# Shaping a nanobody against a putative glutaredoxin

The target is a putative glutaredoxin protein, and the binder is a 122-residue nanobody.

Target sequence: MGIHVLVRTTPPCGYCVKTKALLDMKGLAYTTEDHETPERVEAFKNAGHRSFPRVFIDDELIGGFDELQAHLQDKSSGDDDF

Starting nanobody: QVQLVESGGGLVQAGGSLRLSCAASGFIDSIMGIAWFRRAPGKEREFVAAIFFSLGVTFYTDSVKGRFTISRDHAKNTVSLQMNSLRPEDTAVYYCAASREGNRGYDPYAYWGQGTRVTVSA

Here is the predicted structure of the unmutated complex.
């Protein structure tokens, strides 16, 4: 499972903090891409994204913190039954 | 809505200390965190420090690490910024801003105070 998160750390985003904390507590590996500069934020907007964070699992956008939390609850409940 | 009021600004000599306060009122139960920003004359507003309530985590820009401490008094619905070892370069209007649950977007700080002026003389 490949998890990649588009985040903003300057200034820090509360849902980005919660997302990282959730992934850390679950012991899941992830990568981040920080959008600290106006140029990077403009590219983020131009890609059609409307908010931070953006969570991708296996290159599929699942949403933000709430969607990740729901995804991990489903996985925890019965994900191994394929 | 949320209202934020800053206090504690003033004039201080370099090396001195000030404590800023940010008082929140209104629909404050949904506030995720409070951040301090500052704007020096002729410059863009910059991030200074933040605290997020549910995790108790704090953040600081590099230029203030070790000198400024952000803290929360939950009972009084206030967030403070203790500023020690002040330098003339810290001279700015300081603003507090709130991030609340449901705030989405590129910059999640939707509520801002009017600011408190800090002047650090050489």
């Amino acid at each position: 499972m490949g998890i990649h998160v588009l985040v903003r750390t300057t200034p820090p985003c509360g849902y980005c903090v919660k997302t990282k904390a959730l992934l850390d507590m679950k012991g899941l590996a992830y990568t981040t891409e920080d959008h600290e500069t106006p140029e990077r934020v403009e590219a983020f907007k131009n890609a059609g994204h409307r908010s931070f964070p953006r969570v991708f699992i296996d290159d599929e956008l699942i949403g933000g913190f709430d969607e990740l939390q729901a995804h991990l609850q489903d996985k925890s409940s019965g994900d191994d039954d394929f | 809505q949320v209202q934020l009021v800053e206090s504690g600004g003033g004039l201080v000599q370099a090396g001195g200390s000030l404590r800023l306060s940010c008082a929140a009122s209104g629909f404050i139960d949904s506030i995720m965190g409070i951040a301090w920003f500052r704007r020096a004359p002729g410059k863009e507003r910059e991030f200074v420090a933040a605290i997020f309530f549910s995790l108790g985590v704090t953040f600081y820009t590099d230029s203030v690490k070790g000198r400024f401490t952000i803290s929360r008094d939950h009972a009084k619905n206030t967030v403070s910024l203790q500023m020690n070892s002040l330098r003339p370069e810290d001279t700015a209007v300081y603003y507090c801003a709130a991030s609340r649950e449901g705030n989405r977007g590129y910059d999640p700080y939707a509520y801002w105070g009017q600011g408190t002026r800090v002047t650090v003389s050489a």

The target site includes the T10–C13 loop, helical residues G14, Y15, V17, K18 and D66, and a patch formed by R8, F44, K45 and the H49–F52 loop. Numbering is sequential along each chain, not an antibody scheme.

Initially, the nanobody's framework and CDR2 cover target P11 and P12, CDR1 rests on the adjoining helix, and CDR3 reaches target Y15, D66 and the F44 patch. All structures and outcomes here are computed predictions, untested by experiment.

## 1. Positions 52 and 106

Does swapping F to S at position 52 and Y to Q at position 106 hurt or help binding?

Prediction: It hurts greatly. In the starting design, CDR2's F52 covers target P12, C13, G14 and V17, while CDR3's Y106 lies against target F44, K45, H49 and R50. The variant cannot be placed reliably, perhaps because two aromatic surfaces are gone. The starting design remains the current lead.

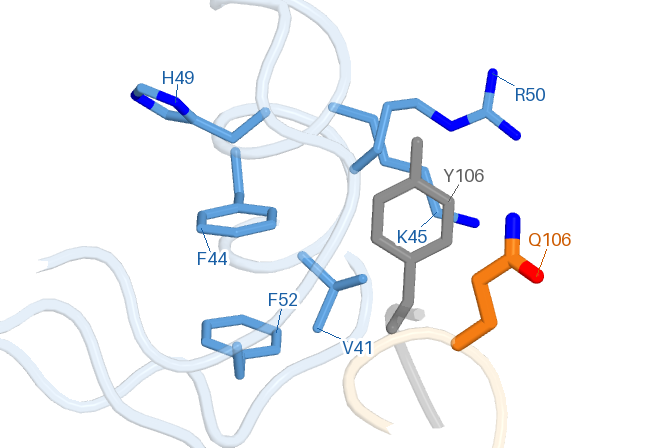
Y to Q at position 106 near target V41, F44, K45, H49, R50 and F52, with the old side chain gray, the new orange and target residues blue. Throughout, dashed lines are the polar contacts of just the one model drawn; the text follows the consensus of the predictions, so the two can differ.

## 2. Position 107

Could you say whether D to E at position 107 is favourable for binding?

Prediction: Neutral. CDR3's D107 only grazes target R8, whereas the longer glutamate forms a salt bridge with it. The new pairing brings no clear benefit, and the swap is dropped.

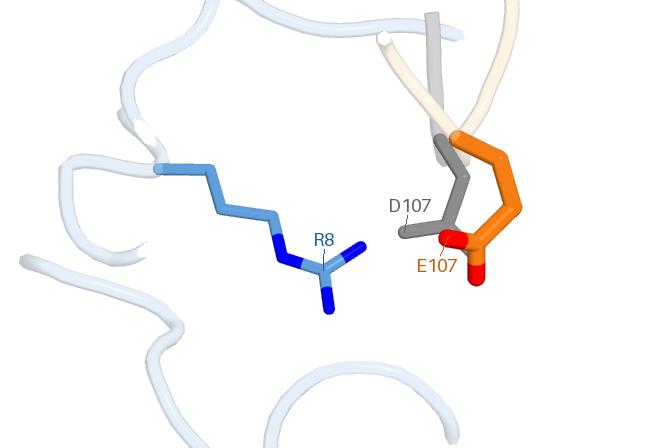
D to E at position 107, beside target R8.

## 3. Position 103

With N to Y at position 103, would the nanobody lose grip?

Prediction: No, its grip stays about the same. Either CDR3 side chain merely brushes target Y15, so the ring seems to add little, although binder L55 gains contact with target K18. The current lead stays.

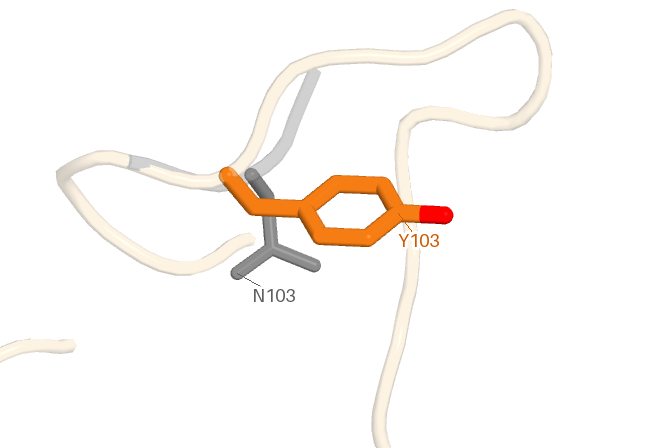
N to Y at position 103, with no target residue close enough to draw.

## 4. Position 52

What would you anticipate for binding from F to N at position 52?

Prediction: A steep decline. Without the binder's ring over target P12, C13, G14 and V17, no dependable binding arrangement emerges. This largely nonpolar surface probably needs a hydrophobic cover that neither asparagine nor serine supplies. The swap is rejected.

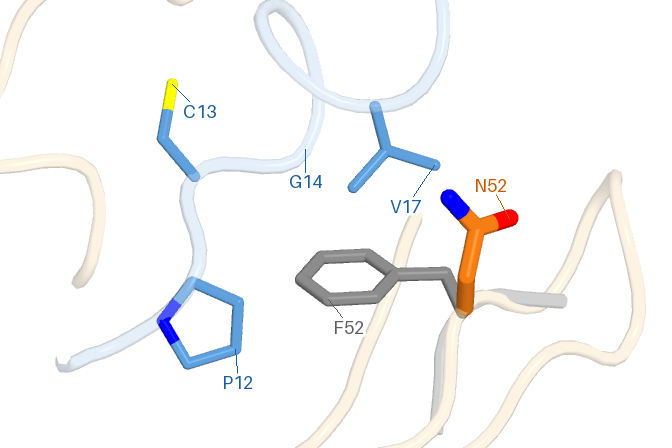
F to N at position 52, overlaid on the earlier pose beside target P12, C13, G14 and V17.

## 5. Positions 106 and 109

Does pairing Y to F at position 106 with Y to D at position 109 hurt or help?

Prediction: It hurts greatly. In the current lead, binder Y106 hydrogen-bonds to the backbone of target H49, while CDR3's Y109 touches target P11 and bonds to the backbone of P12. Both hydroxyls disappear, but the variant's placement is too uncertain to apportion blame. Neither swap is kept.

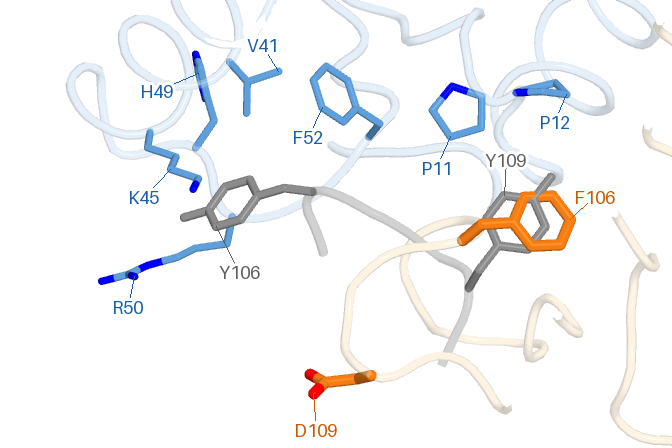
Y to F at position 106 and Y to D at position 109, overlaid on the earlier pose near target P11, P12, V41, K45, H49, R50 and F52.

## 6. Position 104

Is R to H at position 104 a favourable change?

Prediction: Neither favourable nor harmful. This CDR3 residue still leans on target Y15 but loses its salt bridge to target D66. A new bridge between binder E101 and target K18 may compensate. The current lead is unchanged.

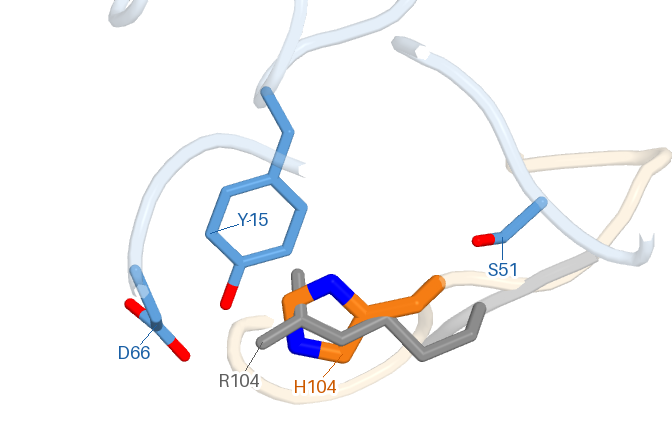
R to H at position 104, near target Y15, S51 and D66.

## 7. Positions 107 and 109

With D to T at position 107 and Y to E at position 109, would the nanobody lose grip?

Prediction: Yes, its grip loosens sharply. Binder D107 makes only glancing contact with target R8, whereas Y109 engages target P11 and P12. An acid plausibly suits those prolines poorly, as in design 5, but the variant has no trustworthy pose and neither design isolates that swap. Both swaps are dropped.

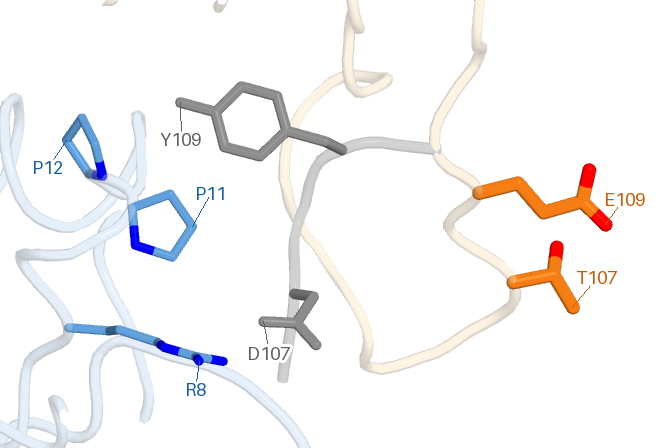
D to T at position 107 and Y to E at position 109, overlaid on the earlier pose near target R8, P11 and P12.

## 8. Positions 59 and 106

What would you expect from F to I at position 59 with Y to A at position 106?

Prediction: A decline. In CDR2, I59 keeps contact with target P12 but loses V17, which binder V57 picks up. Binder A106 retains its backbone bond to target R8 and touches target F52, but gives up F44, K45, H49 and R50. Both replacements may be too small, and neither is kept.

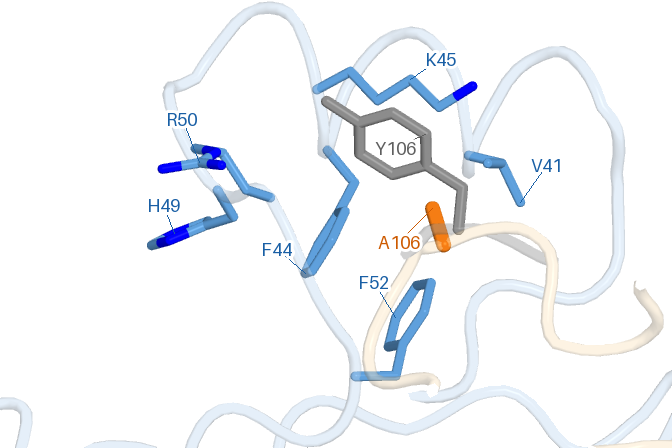
Y to A at position 106, near target V41, F44, K45, H49, R50 and F52.

## 9. Position 99

Does S to D at position 99 hurt or help binding?

Prediction: It helps. CDR3's S99 has no lasting target contact, but aspartate hydrogen-bonds to the backbone of target G14, and binder E101 gains a salt bridge to target K18. Backbone NH groups at the start of a helix often welcome a carboxylate, which may explain the gain. This becomes the current lead.

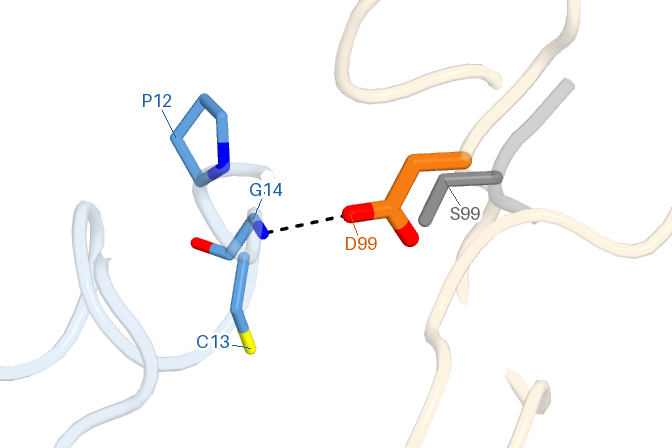
S to D at position 99, near target P12, C13 and G14.

## 10. Position 99

Could you say whether D to E at position 99 is favourable?

Prediction: Neutral. Glutamate preserves the bond to target G14, suggesting that either acid serves. The bridge from binder E101 to target K18 disappears without evident cost. The current lead keeps D99.

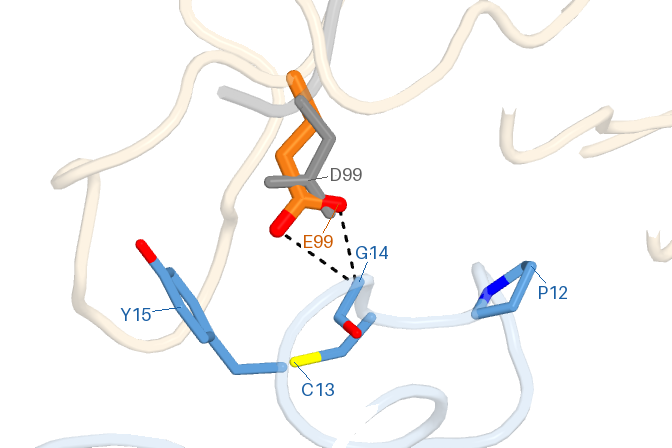
D to E at position 99, near target P12, C13, G14 and Y15.

## 11. Positions 53 and 106

With F to L at position 53 and Y to V at position 106, would the nanobody lose grip?

Prediction: No, its grip tightens. CDR2's position 53 makes no consistent contact either way. Binder V106 loses the bond to target H49 but retains R8, F44, K45 and R50 and adds target F52. Binder G105 also regains a backbone bond to target F52, present in the starting design. Compact, branched valine may let the loop settle better. Both swaps enter the current lead.

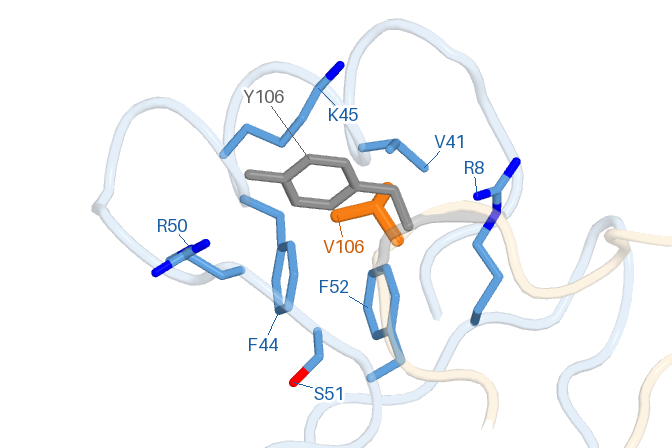
Y to V at position 106, near target R8, V41, F44, K45, R50, S51 and F52.

## 12. Position 105

What outcome would you anticipate from G to Y at position 105?

Prediction: Essentially no change. Glycine's backbone bond to target F52 is lost, and tyrosine only skims target R50, S51 and F52. A new backbone bond from binder V106 to target R50 may offset the loss. The current lead keeps glycine.

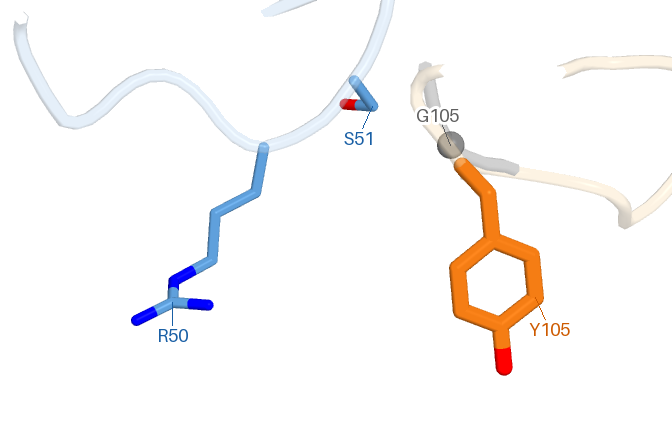
G to Y at position 105, near target R50 and S51.

## 13. Positions 101 and 106

Does combining E to I at position 101 with V to Y at position 106 hurt or help?

Prediction: It hurts. Binder position 101 trades its salt bridge with target K18 for faint contact with Y15. Binder Y106 recovers the bond to target H49, but positions 105 and 106 both lose their hold on target F52. Either swap could contribute, and both are dropped.

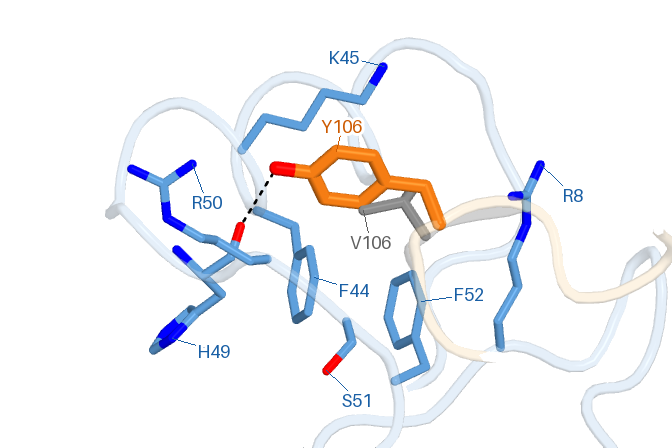
V to Y at position 106, near target R8, F44, K45, H49, R50, S51 and F52.

## 14. Position 108

Is P to W at position 108 favourable for binding?

Prediction: No, strongly unfavourable. CDR3's proline touches only target C13. Tryptophan adds target R8, P11, P12 and F52, including a hydrogen bond to the P12 backbone. However, target R8 loses its bond to binder V106 and the salt bridge that binder D107 makes in the current lead. Extra bulk or lost rigidity probably disturbs the loop, and proline stays.

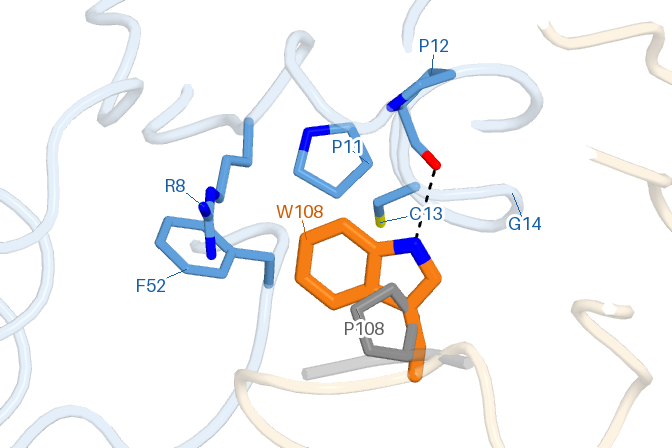
P to W at position 108, near target R8, P11, P12, C13, G14 and F52.

## 15. Positions 99 and 106

With D to E at position 99 and V to Y at position 106, would the nanobody lose grip?

Prediction: Yes, its grip loosens. Binder E99 still bonds to target G14, and Y106 reaches target H49, but positions 105 and 106 again release target F52. Because the acid swap alone is neutral in design 10, losing valine is the likelier cause. The current lead stands.

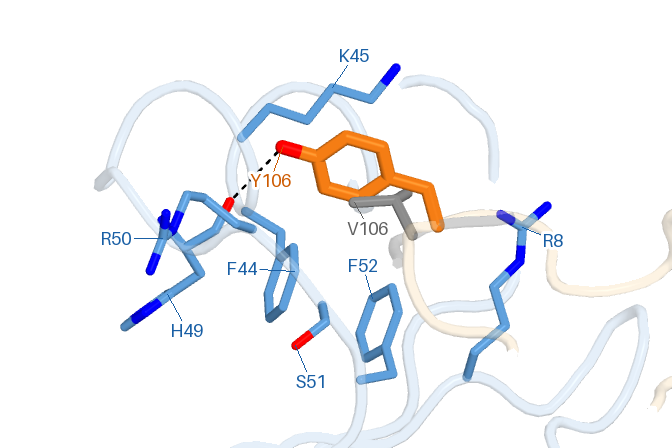
V to Y at position 106, beside target R8, F44, K45, H49, R50, S51 and F52.

## 16. Positions 54 and 104

What would you anticipate from S to E at position 54 with R to Y at position 104?

Prediction: An improvement. CDR2's position 54 has no stable contact before or after. Like arginine, binder Y104 rests against and hydrogen-bonds to target Y15, but a hydrogen bond replaces the salt bridge to target D66. These contacts do not clearly explain the gain or single out either swap. Both are carried forward.

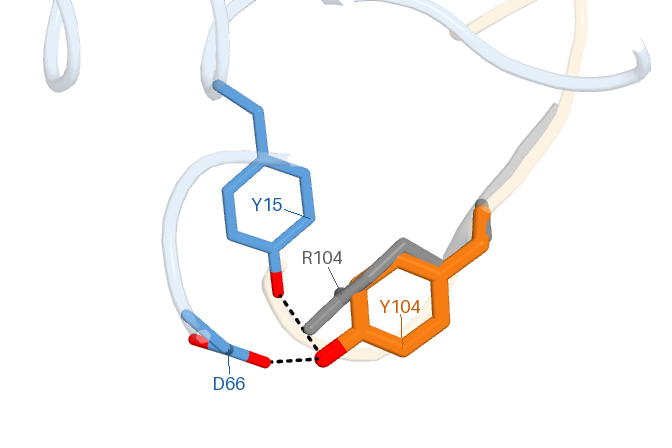
R to Y at position 104, near target Y15 and D66.

## What this target wants

Design 16 is the best overall, carrying L53, E54, D99, Y104 and V106. It is predicted to be far better than the start, with moderate confidence in its interface.

Final nanobody: QVQLVESGGGLVQAGGSLRLSCAASGFIDSIMGIAWFRRAPGKEREFVAAIFLELGVTFYTDSVKGRFTISRDHAKNTVSLQMNSLRPEDTAVYYCAADREGNYGVDPYAYWGQGTRVTVSA

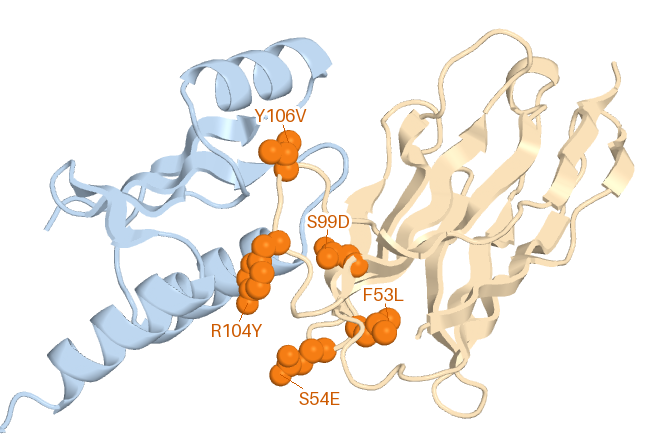
The final complex, with the target pale blue, the binder pale orange and side chains that differ from the start as orange spheres.

The predictions favour a hydrophobic cover over the target's P11–K18 stretch, supplied by binder M32, F37, F47, A50, F52, F59 and Y109. In CDR3, they favour an acid at 99 for the target's G14 backbone, proline at 108 and, by inference from paired swaps, valine at 106 against target F44 and F52. Tyrosine at 104 is compatible with target Y15 and D66, while binder positions 103, 105 and 107 tolerate the single swaps tried.

They argue against small polar residues at binder position 52, tryptophan at 108 and, less certainly, acids at 109. Added contacts appear to be a poor bargain when they cost CDR3 its bonds to target R8.